User: The target is a thioredoxin family protein from Tenacibaculum.

Target sequence: MKNIILTLFFFISTFLNAQKANGIIWHDNIEVSVKRALKENKQVLVYFSGSDWCKPCMELKTKVFDSTFFKKEVENKYVLVNIDFVLDRKKLTKEHLEYIEKSAEKYNEKGAFPLVIILSKKGKVIQSIDGYKSETAEYYVNTYLK

Starting minibinder: EEIKEKRKALNEMVREAKEKVKKGELSPKFGYILLKRYLKGMKELKEKKTKEEKKEAKEFYNLLKKKGVKPNEELYLEFMKN

Modelled complex:
């Protein structure tokens, strides 16, 4: 019984570490993230996506945002936010779906997907990148996010 | 093949968005954002629209107007011309 419990704790710890090594943290609220960016002396990168319908959004994510180059280059510069316009209503709460709609009214009225905006630590839009042209991670970061 | 894949994805998205707005599962404002994305995405492909694609866009546009949205008429008319 003691040996079984010890093995279980070791396996759980290993599993949690692997999950941390797999990803960049993306927040889901712009206003909270602007407050965090102010405290951390960073800017905010907001990514408007459609994870269950937007092919160029999926491409941008896999080629750029999931890359180690992107993670290394932006980790200390930006608080990252993903506003995901899912069609599958079961994925999110009603309150969050309303938030997504309101965020688009403020920041993405033209309906661009993907859309990447950069906000200052005071919440002001300072750059907007409309669409994705299949750029490499290195080109995308050096051209738009340096 | 890439154009065909993107076109299929856009058409599936707009059809599903329209049906969800009809059922009350997606707000008209949210639906309009997706219609704008469809119209822009199809324009970027630089391909002639089929009768079915024009019909889908027209139905969704009219549905959104009926539900109180004020859609950008210029973007819609540009789509319907091509």
């Amino acid at each position: 019984m003691k040996n079984i419990i010890l093995t279980l704790f070791f396996f759980i710890s290993t599993f949690l570490n692997a999950q941390k090594a797999n990803g960049i943290i993306w927040h889901d609220n712009i206003e909270v993230s602007v407050k965090r960016a102010l405290k951390e002396n960073k800017q905010v990168l907001v990514y408007f996506s459609g994870s269950d319908w937007c092919k160029p959004c999926m491409e941008l994510k896999t080629k750029v945002f999931d890359s180690t180059f992107f993670k290394k280059e932006v980790e200390n510069k930006y608080v990252l936010v993903n506003i995901d316009f899912v069609l599958d209503r079961k994925k999110l709460t009603k309150e969050h779906l309303e938030y997504i709609e309101k965020s688009a009214e403020k920041y993405n009225e033209k309906g661009a997907f993907p859309l990447v905006i950069i906000l200052s630590k005071k919440g002001k839009v300072i750059q907007s990148i409309d669409g994705y042209k299949s750029e490499t991670a290195e080109y995308y970061v050096n051209t738009y996010l340096k | 093949e890439e154009i065909k894949e993107k076109r299929k994805a856009l058409n599936e998205m707009v059809r599903e968005a329209k049906e969800k707005v009809k059922k009350g599962e997606l707000s008209p404002k949210f639906g309009y954002i997706l219609l704008k994305r469809y119209l822009k995405g199809m324009k970027e492909l630089k391909e002639k629209k089929t009768k079915e694609e024009k019909k889908e866009a027209k139905e969704f546009y009219n549905l959104l107007k009926k539900k109180g949205v004020k859609p950008n008429e210029e973007l819609y008319l540009e789509f319907m011309k091509n």

Model: All structures and outcomes discussed here come from a structural model, so they are plausible predictions that no experiment has checked.

User: What does E16→D + A17→L + S27→V + I33→T do to the binder?

Model: The calculation strongly disfavors it and finds no reliable placement on the target. Originally, E16 and A17 in helix 1 lie near the target's L87, loop residue S27 hydrogen-bonds to its E101, and I33 in helix 2 rests against its F85 and F113. Smaller, polar threonine may suit those rings poorly, but the four replacements can't be separated.

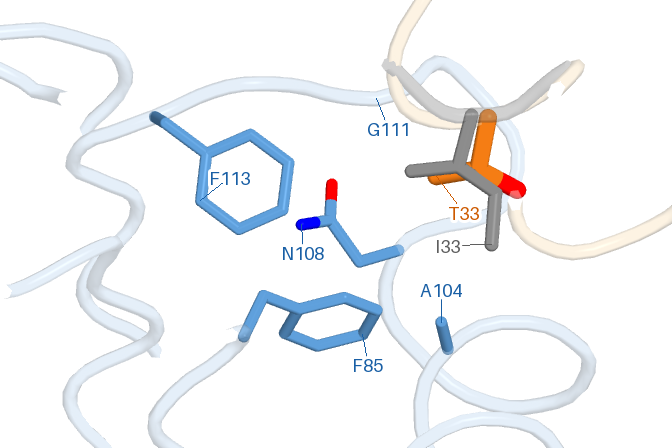
I33→T near target F85 and F113, overlaid on the earlier pose, with the old side chain gray, the new one orange and target residues blue. Each close-up shows one of several predicted models, with close polar atoms joined by dashes; the discussion ignores those that don't recur across predictions.

User: What about E16→Q + E73→K?

Model: This mutant is favored and becomes the baseline. Q16 keeps the contact with the target's L87, and a neutral amide may suit that leucine better than a charge. Position 73, in helix 4, stays off the interface. An unfavorable approach between binder E2 and target E59 also disappears. Either replacement could be responsible.

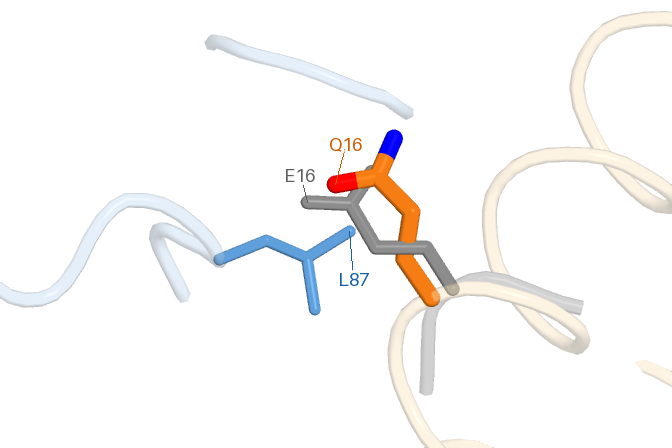
E16→Q beside target L87.

User: And A9→D + R37→H + K40→R + K81→N?

Model: The calculation favors these, and all four carry forward. In helix 1, D9 adds a salt bridge to the target's K55. In helix 2, H37 lies against target W53 and F113 as arginine did, but its hydrogen bond goes to the backbone of G111 instead of F113. R40 retains the salt bridge to target D130 and reaches A112 and K110, despite the latter's like charge. N81 makes no lasting contact. The added charge pair and closer fit plausibly share the gain.

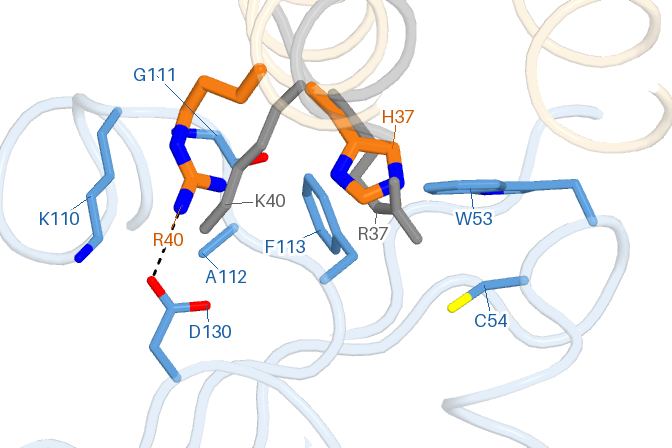
R37→H and K40→R among target W53, G111, F113 and D130.

User: How does F30→L + K36→E fare?

Model: It is heavily disfavored. Both sit in helix 2. Leucine still meets the target's F85 and adds E101, whereas E36 gives up lysine's hydrogen bond to the target's E109 backbone and most of its contact with K110. That loss is the likelier cause, though it isn't isolated.

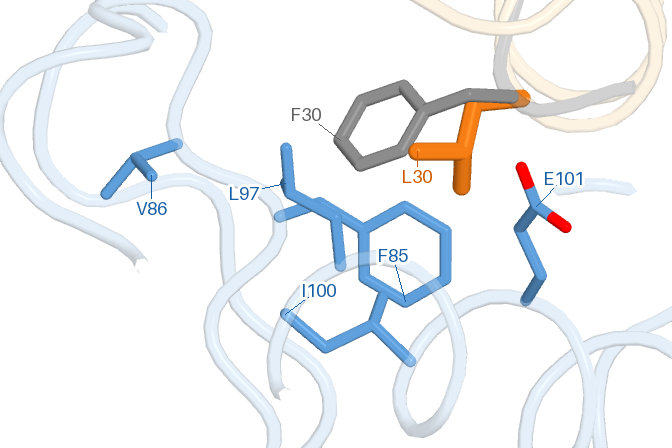
F30→L near target F85 and E101.

User: What happens with Q16→M + F30→V?

Model: The calculation is indifferent, so the baseline is unchanged. Methionine takes over the contact with target L87, and valine nestles among target F85, L97, I100 and E101. Position 30 apparently doesn't need an aromatic ring.

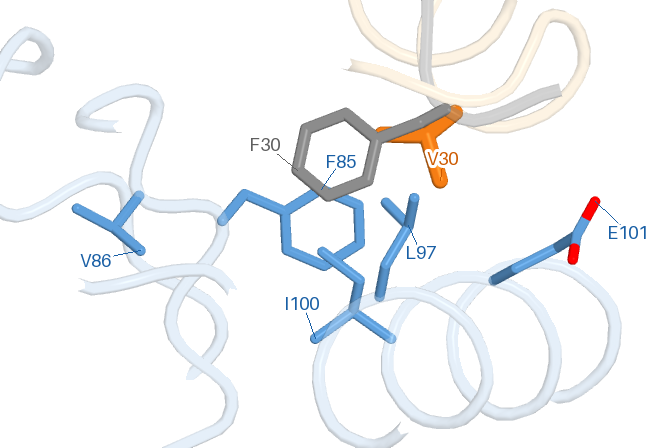
F30→V among target F85, L97, I100 and E101.

User: And E5→D + L34→R?

Model: This pair is strongly disfavored, leaving no dependable model of the complex. In the baseline, E5 in helix 1 forms a salt bridge with target K55, and L34 in helix 2 leans on target W53. Aspartate may have too little reach, and arginine brings a long, charged side chain to a hydrophobic patch.

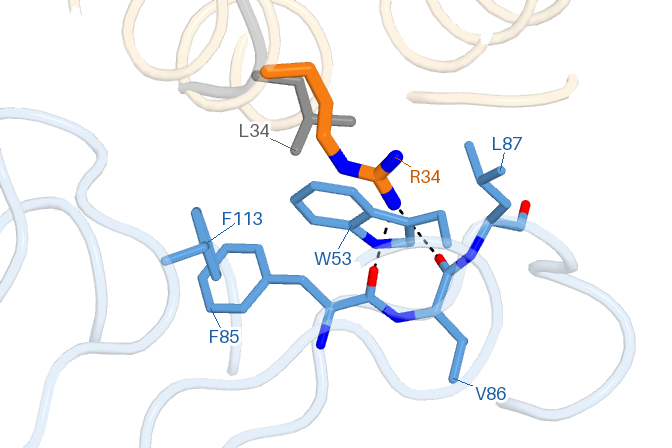
L34→R near target W53, F85 and L87.

User: What about D9→A + L26→A + H37→R + R40→E?

Model: The calculation disfavors it by a wide margin and cannot settle on an arrangement. Alanine can't form D9's salt bridge with target K55, and loop residue L26 only grazed the target. H37's ring is gone from beside target W53, and the charge facing target D130 is reversed. Several losses probably combine.

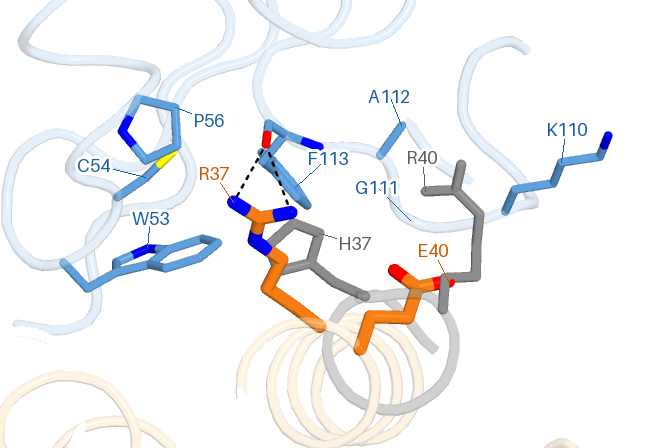
H37→R and R40→E near target W53, K110 and F113.

User: What does E12→K do?

Model: It is neither favored nor disfavored, and isn't kept. Neither side chain at this helix 1 position engages the target consistently, which probably explains why the charge matters little.

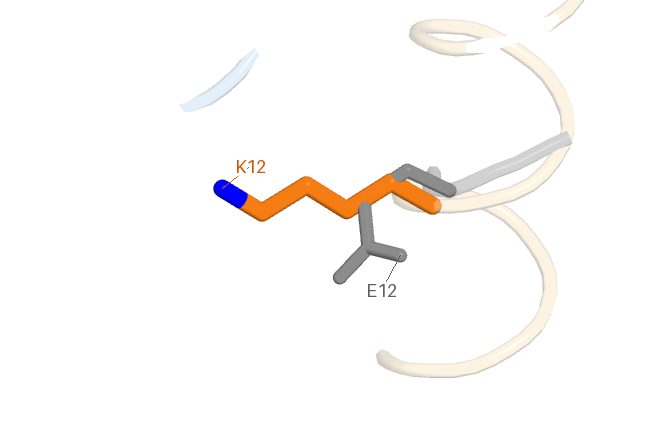
E12→K, with no target residue close enough to draw.

User: And R40→E alone?

Model: That is disfavored by the calculation. Arginine bridged to the target's D130 and touched its K110 and A112, while glutamate only brushes K110. An acid probably suits the neighborhood of D130 poorly, even with a lysine nearby.

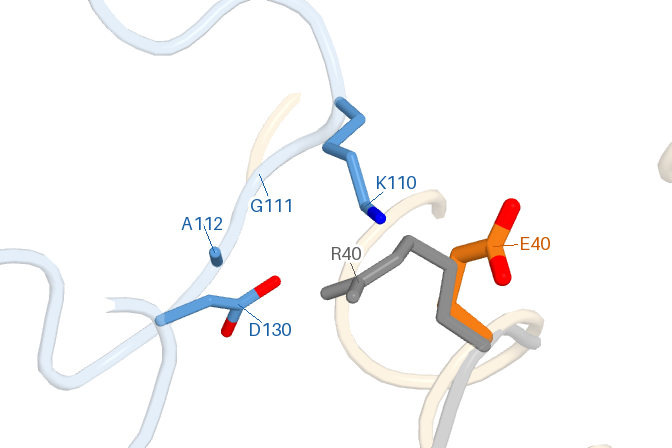
R40→E near target K110, A112 and D130.

User: What if it's H37→R + R40→E?

Model: This is strongly disfavored, more so than R40→E alone. R37 still lies against target W53 and F113, but hydrogen-bonds to F113's backbone instead of G111's. E40 is disengaged, binder I33 loses target F85 and A104, and binder E5 loses target K55. At least alongside E40, compact histidine seems to seat the helix better than arginine.

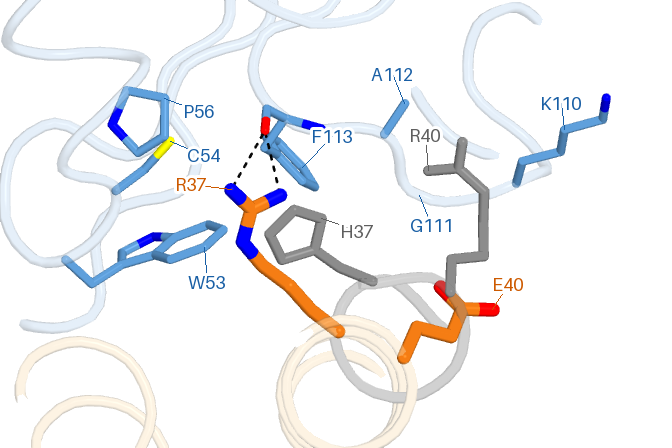
H37→R and R40→E beside target W53, G111 and F113.

User: How about F30→A?

Model: The calculation favors it, making it the new baseline. Alanine keeps the contact with target F85 and adds E101. Binder L34 now reaches F85 too, and binder K29 and I33 lie against target E105, although K29's salt bridge there is lost. Removing the bulky ring may let helix 2 settle more snugly.

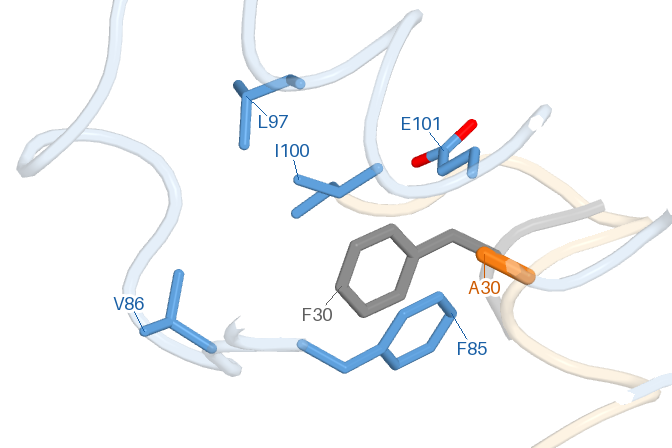
F30→A facing target F85 and E101.

User: And D9→N + K20→Q?

Model: The calculation shows no real preference, so both are dropped. N9 touches target K55 without a salt bridge. In helix 1, K20 rested against target L87, whereas Q20 hydrogen-bonds to its backbone and touches R89. The loss and gain may cancel.

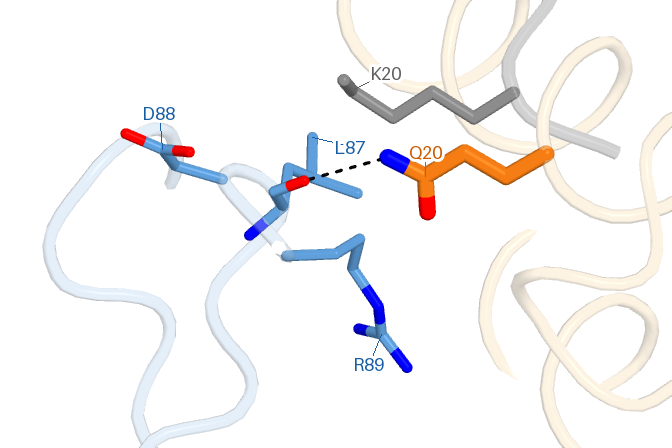
K20→Q near target L87 and R89.

User: What about M13→Y + E25→D + A30→G + H37→Q?

Model: It is sharply disfavored. Y13 in helix 1 keeps methionine's contact with target W53, and the backbone of loop residue D25 gains a hydrogen bond to target R89. Q37 stays against the target's aromatic rings but trades the G111 backbone bond for one to F113. G30 nearly loses target F85 and E101, and glycine tends to weaken helices, so it is one suspect among several.

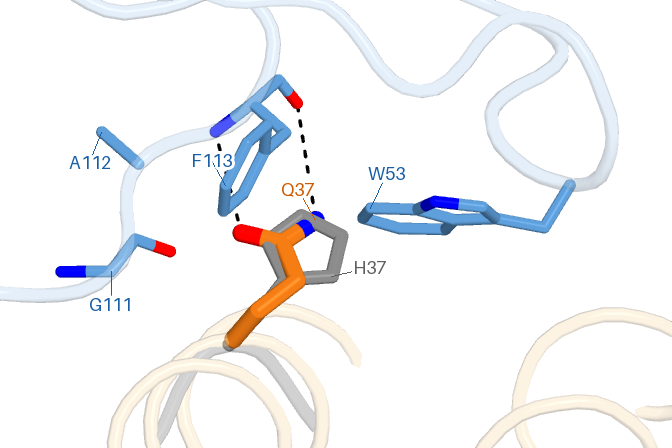
H37→Q beside target W53, G111 and F113.

User: How does S27→A + R40→K compare?

Model: It comes out about level in the calculation, and the baseline stands. A27 loses the hydrogen bond to target E101. K40 hydrogen-bonds to the target's K110 backbone instead of pairing with D130. Neither original bond seems indispensable, at least while position 40 stays positive.

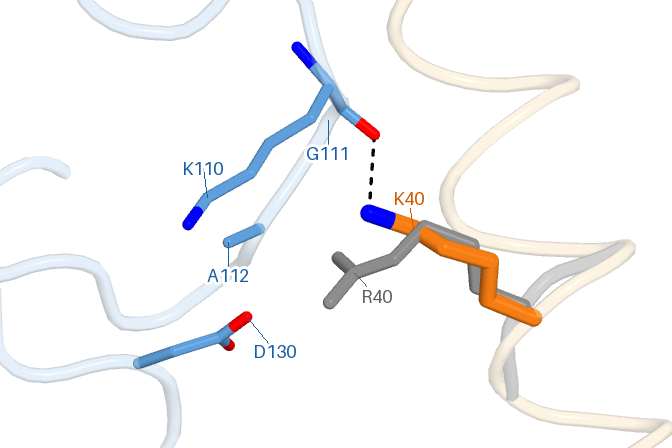
R40→K near target K110 and D130.

User: And E5→Q + L34→Q?

Model: The calculation disfavors this mutant. Q5 cannot form the salt bridge with target K55. Q34 still meets target W53 and F85 and adds L87, but places a polar amide among hydrophobic groups. Either change could account for the decline.

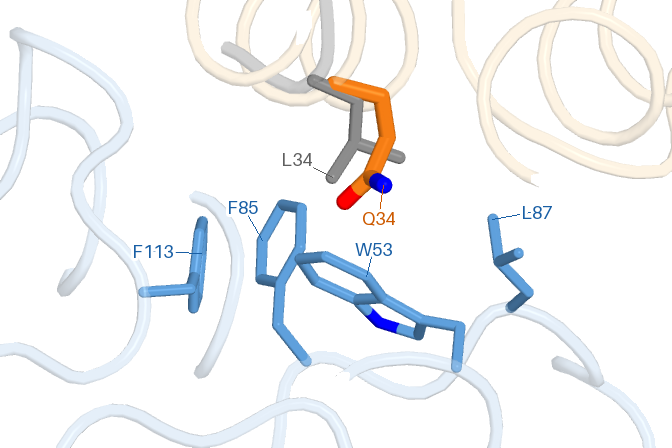
L34→Q among target W53, F85 and L87.

User: What does Q16→Y + E25→R + L26→K + A30→R give?

Model: A strongly disfavored mutant, with the binder repositioned. K26 and R30 form salt bridges with the target's E101 and E105, but position 16 leaves target L87, position 25 leaves R89, and both R30 and binder L34 lose F85. The new charge pairs apparently don't make up for the lost hydrophobic contacts.

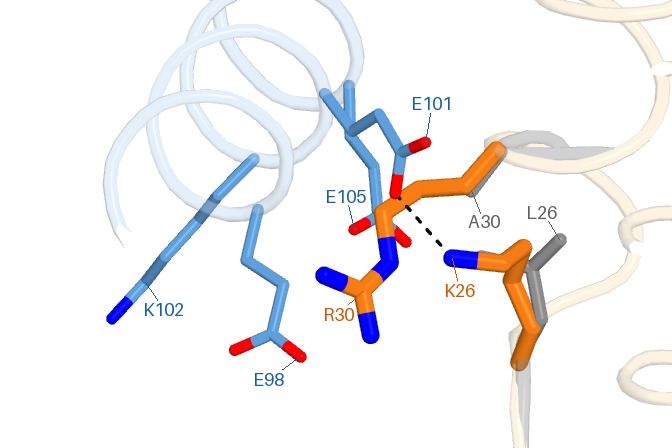
A30→R and L26→K near target E101 and E105, with the old binder overlaid on the new pose.

User: And E25→N + A30→K + K36→F + R40→Q?

Model: This too is heavily disfavored by the calculation. N25 remains marginal, and K30 keeps target F85 and E101 while hydrogen-bonding to the V86 backbone. However, F36 loses the bond to the target's E109 backbone, and Q40 lets go of D130 and A112. Losing both attachments along helix 2 may be the main cost.

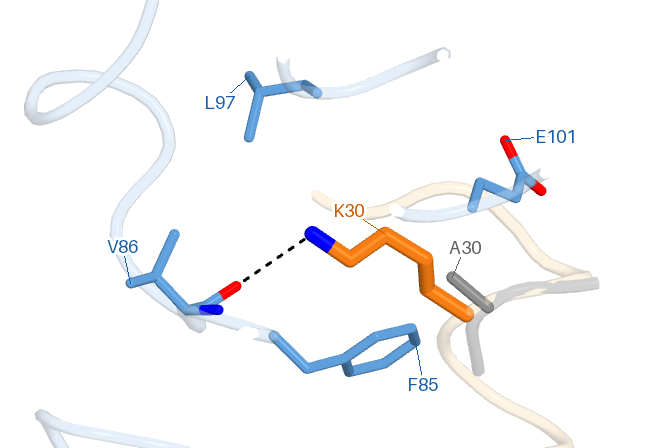
A30→K near target F85, V86 and E101.

User: What about L34→D + H37→I?

Model: The calculation strongly disfavors it, and the binder shifts. D34 leaves target W53 and F85 for a salt bridge with R89, close to the like-charged E101. I37 contacts the target's aromatic rings, but its side chain cannot hydrogen-bond to G111. Binder E5 and D9 both lose target K55. An acid seems ill-suited to leucine's hydrophobic site, though isoleucine may contribute.

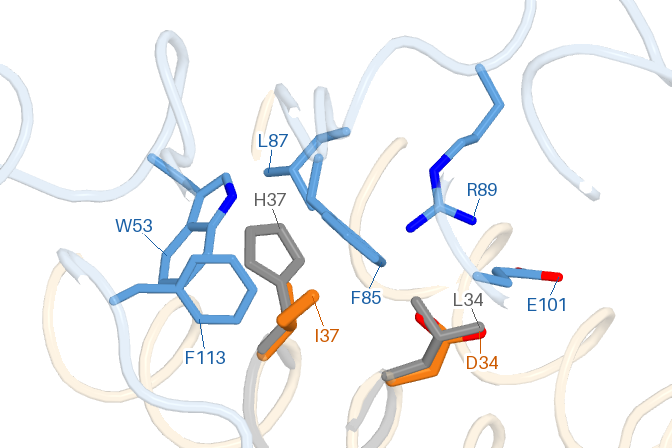
H37→I and L34→D near target W53, F85 and R89, with the old binder overlaid on the new pose.

User: Which design is best overall?

Model: The baseline carrying A9→D + E16→Q + F30→A + R37→H + K40→R + E73→K + K81→N. The calculation favors it greatly over the start and models its interface with confidence.

Its sequence: EEIKEKRKDLNEMVRQAKEKVKKGELSPKAGYILLKHYLRGMKELKEKKTKEEKKEAKEFYNLLKKKGVKPNKELYLEFMNN

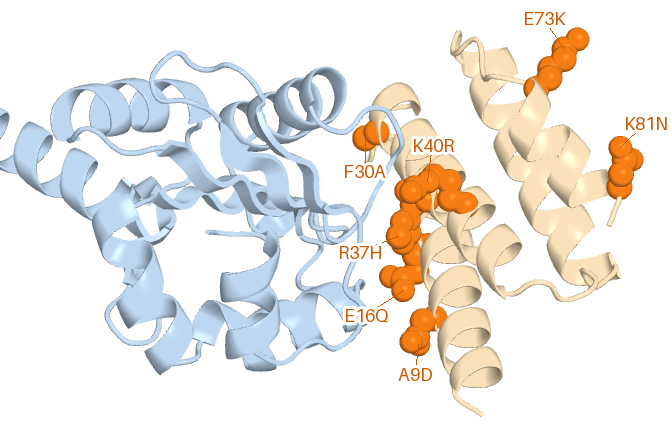
The final complex, with the target pale blue, the binder pale orange and side chains that differ from the start as orange spheres.

User: What does this target want from a binder?

Model: The predictions favor helix 2 lying against the target's W53, F85 and F113, with hydrophobic I33 and L34, histidine at 37 and small alanine at 30. Along the target loop from E109 to A112, they favor lysine at 36 to bond with the backbone and a positive residue at 40, near D130. In helix 1, the favored design has acids at 5 and 9 for target K55, though the one at 9 appears negotiable, methionine at 13 against W53, and an uncharged residue at 16 beside L87.

The clearest single-replacement evidence is for alanine over phenylalanine at 30 and against glutamate at 40. More tentatively, because they came with other replacements, the predictions advise against polar or charged residues at 33 and 34, glycine or long basic side chains at 30, and giving up K36 or H37.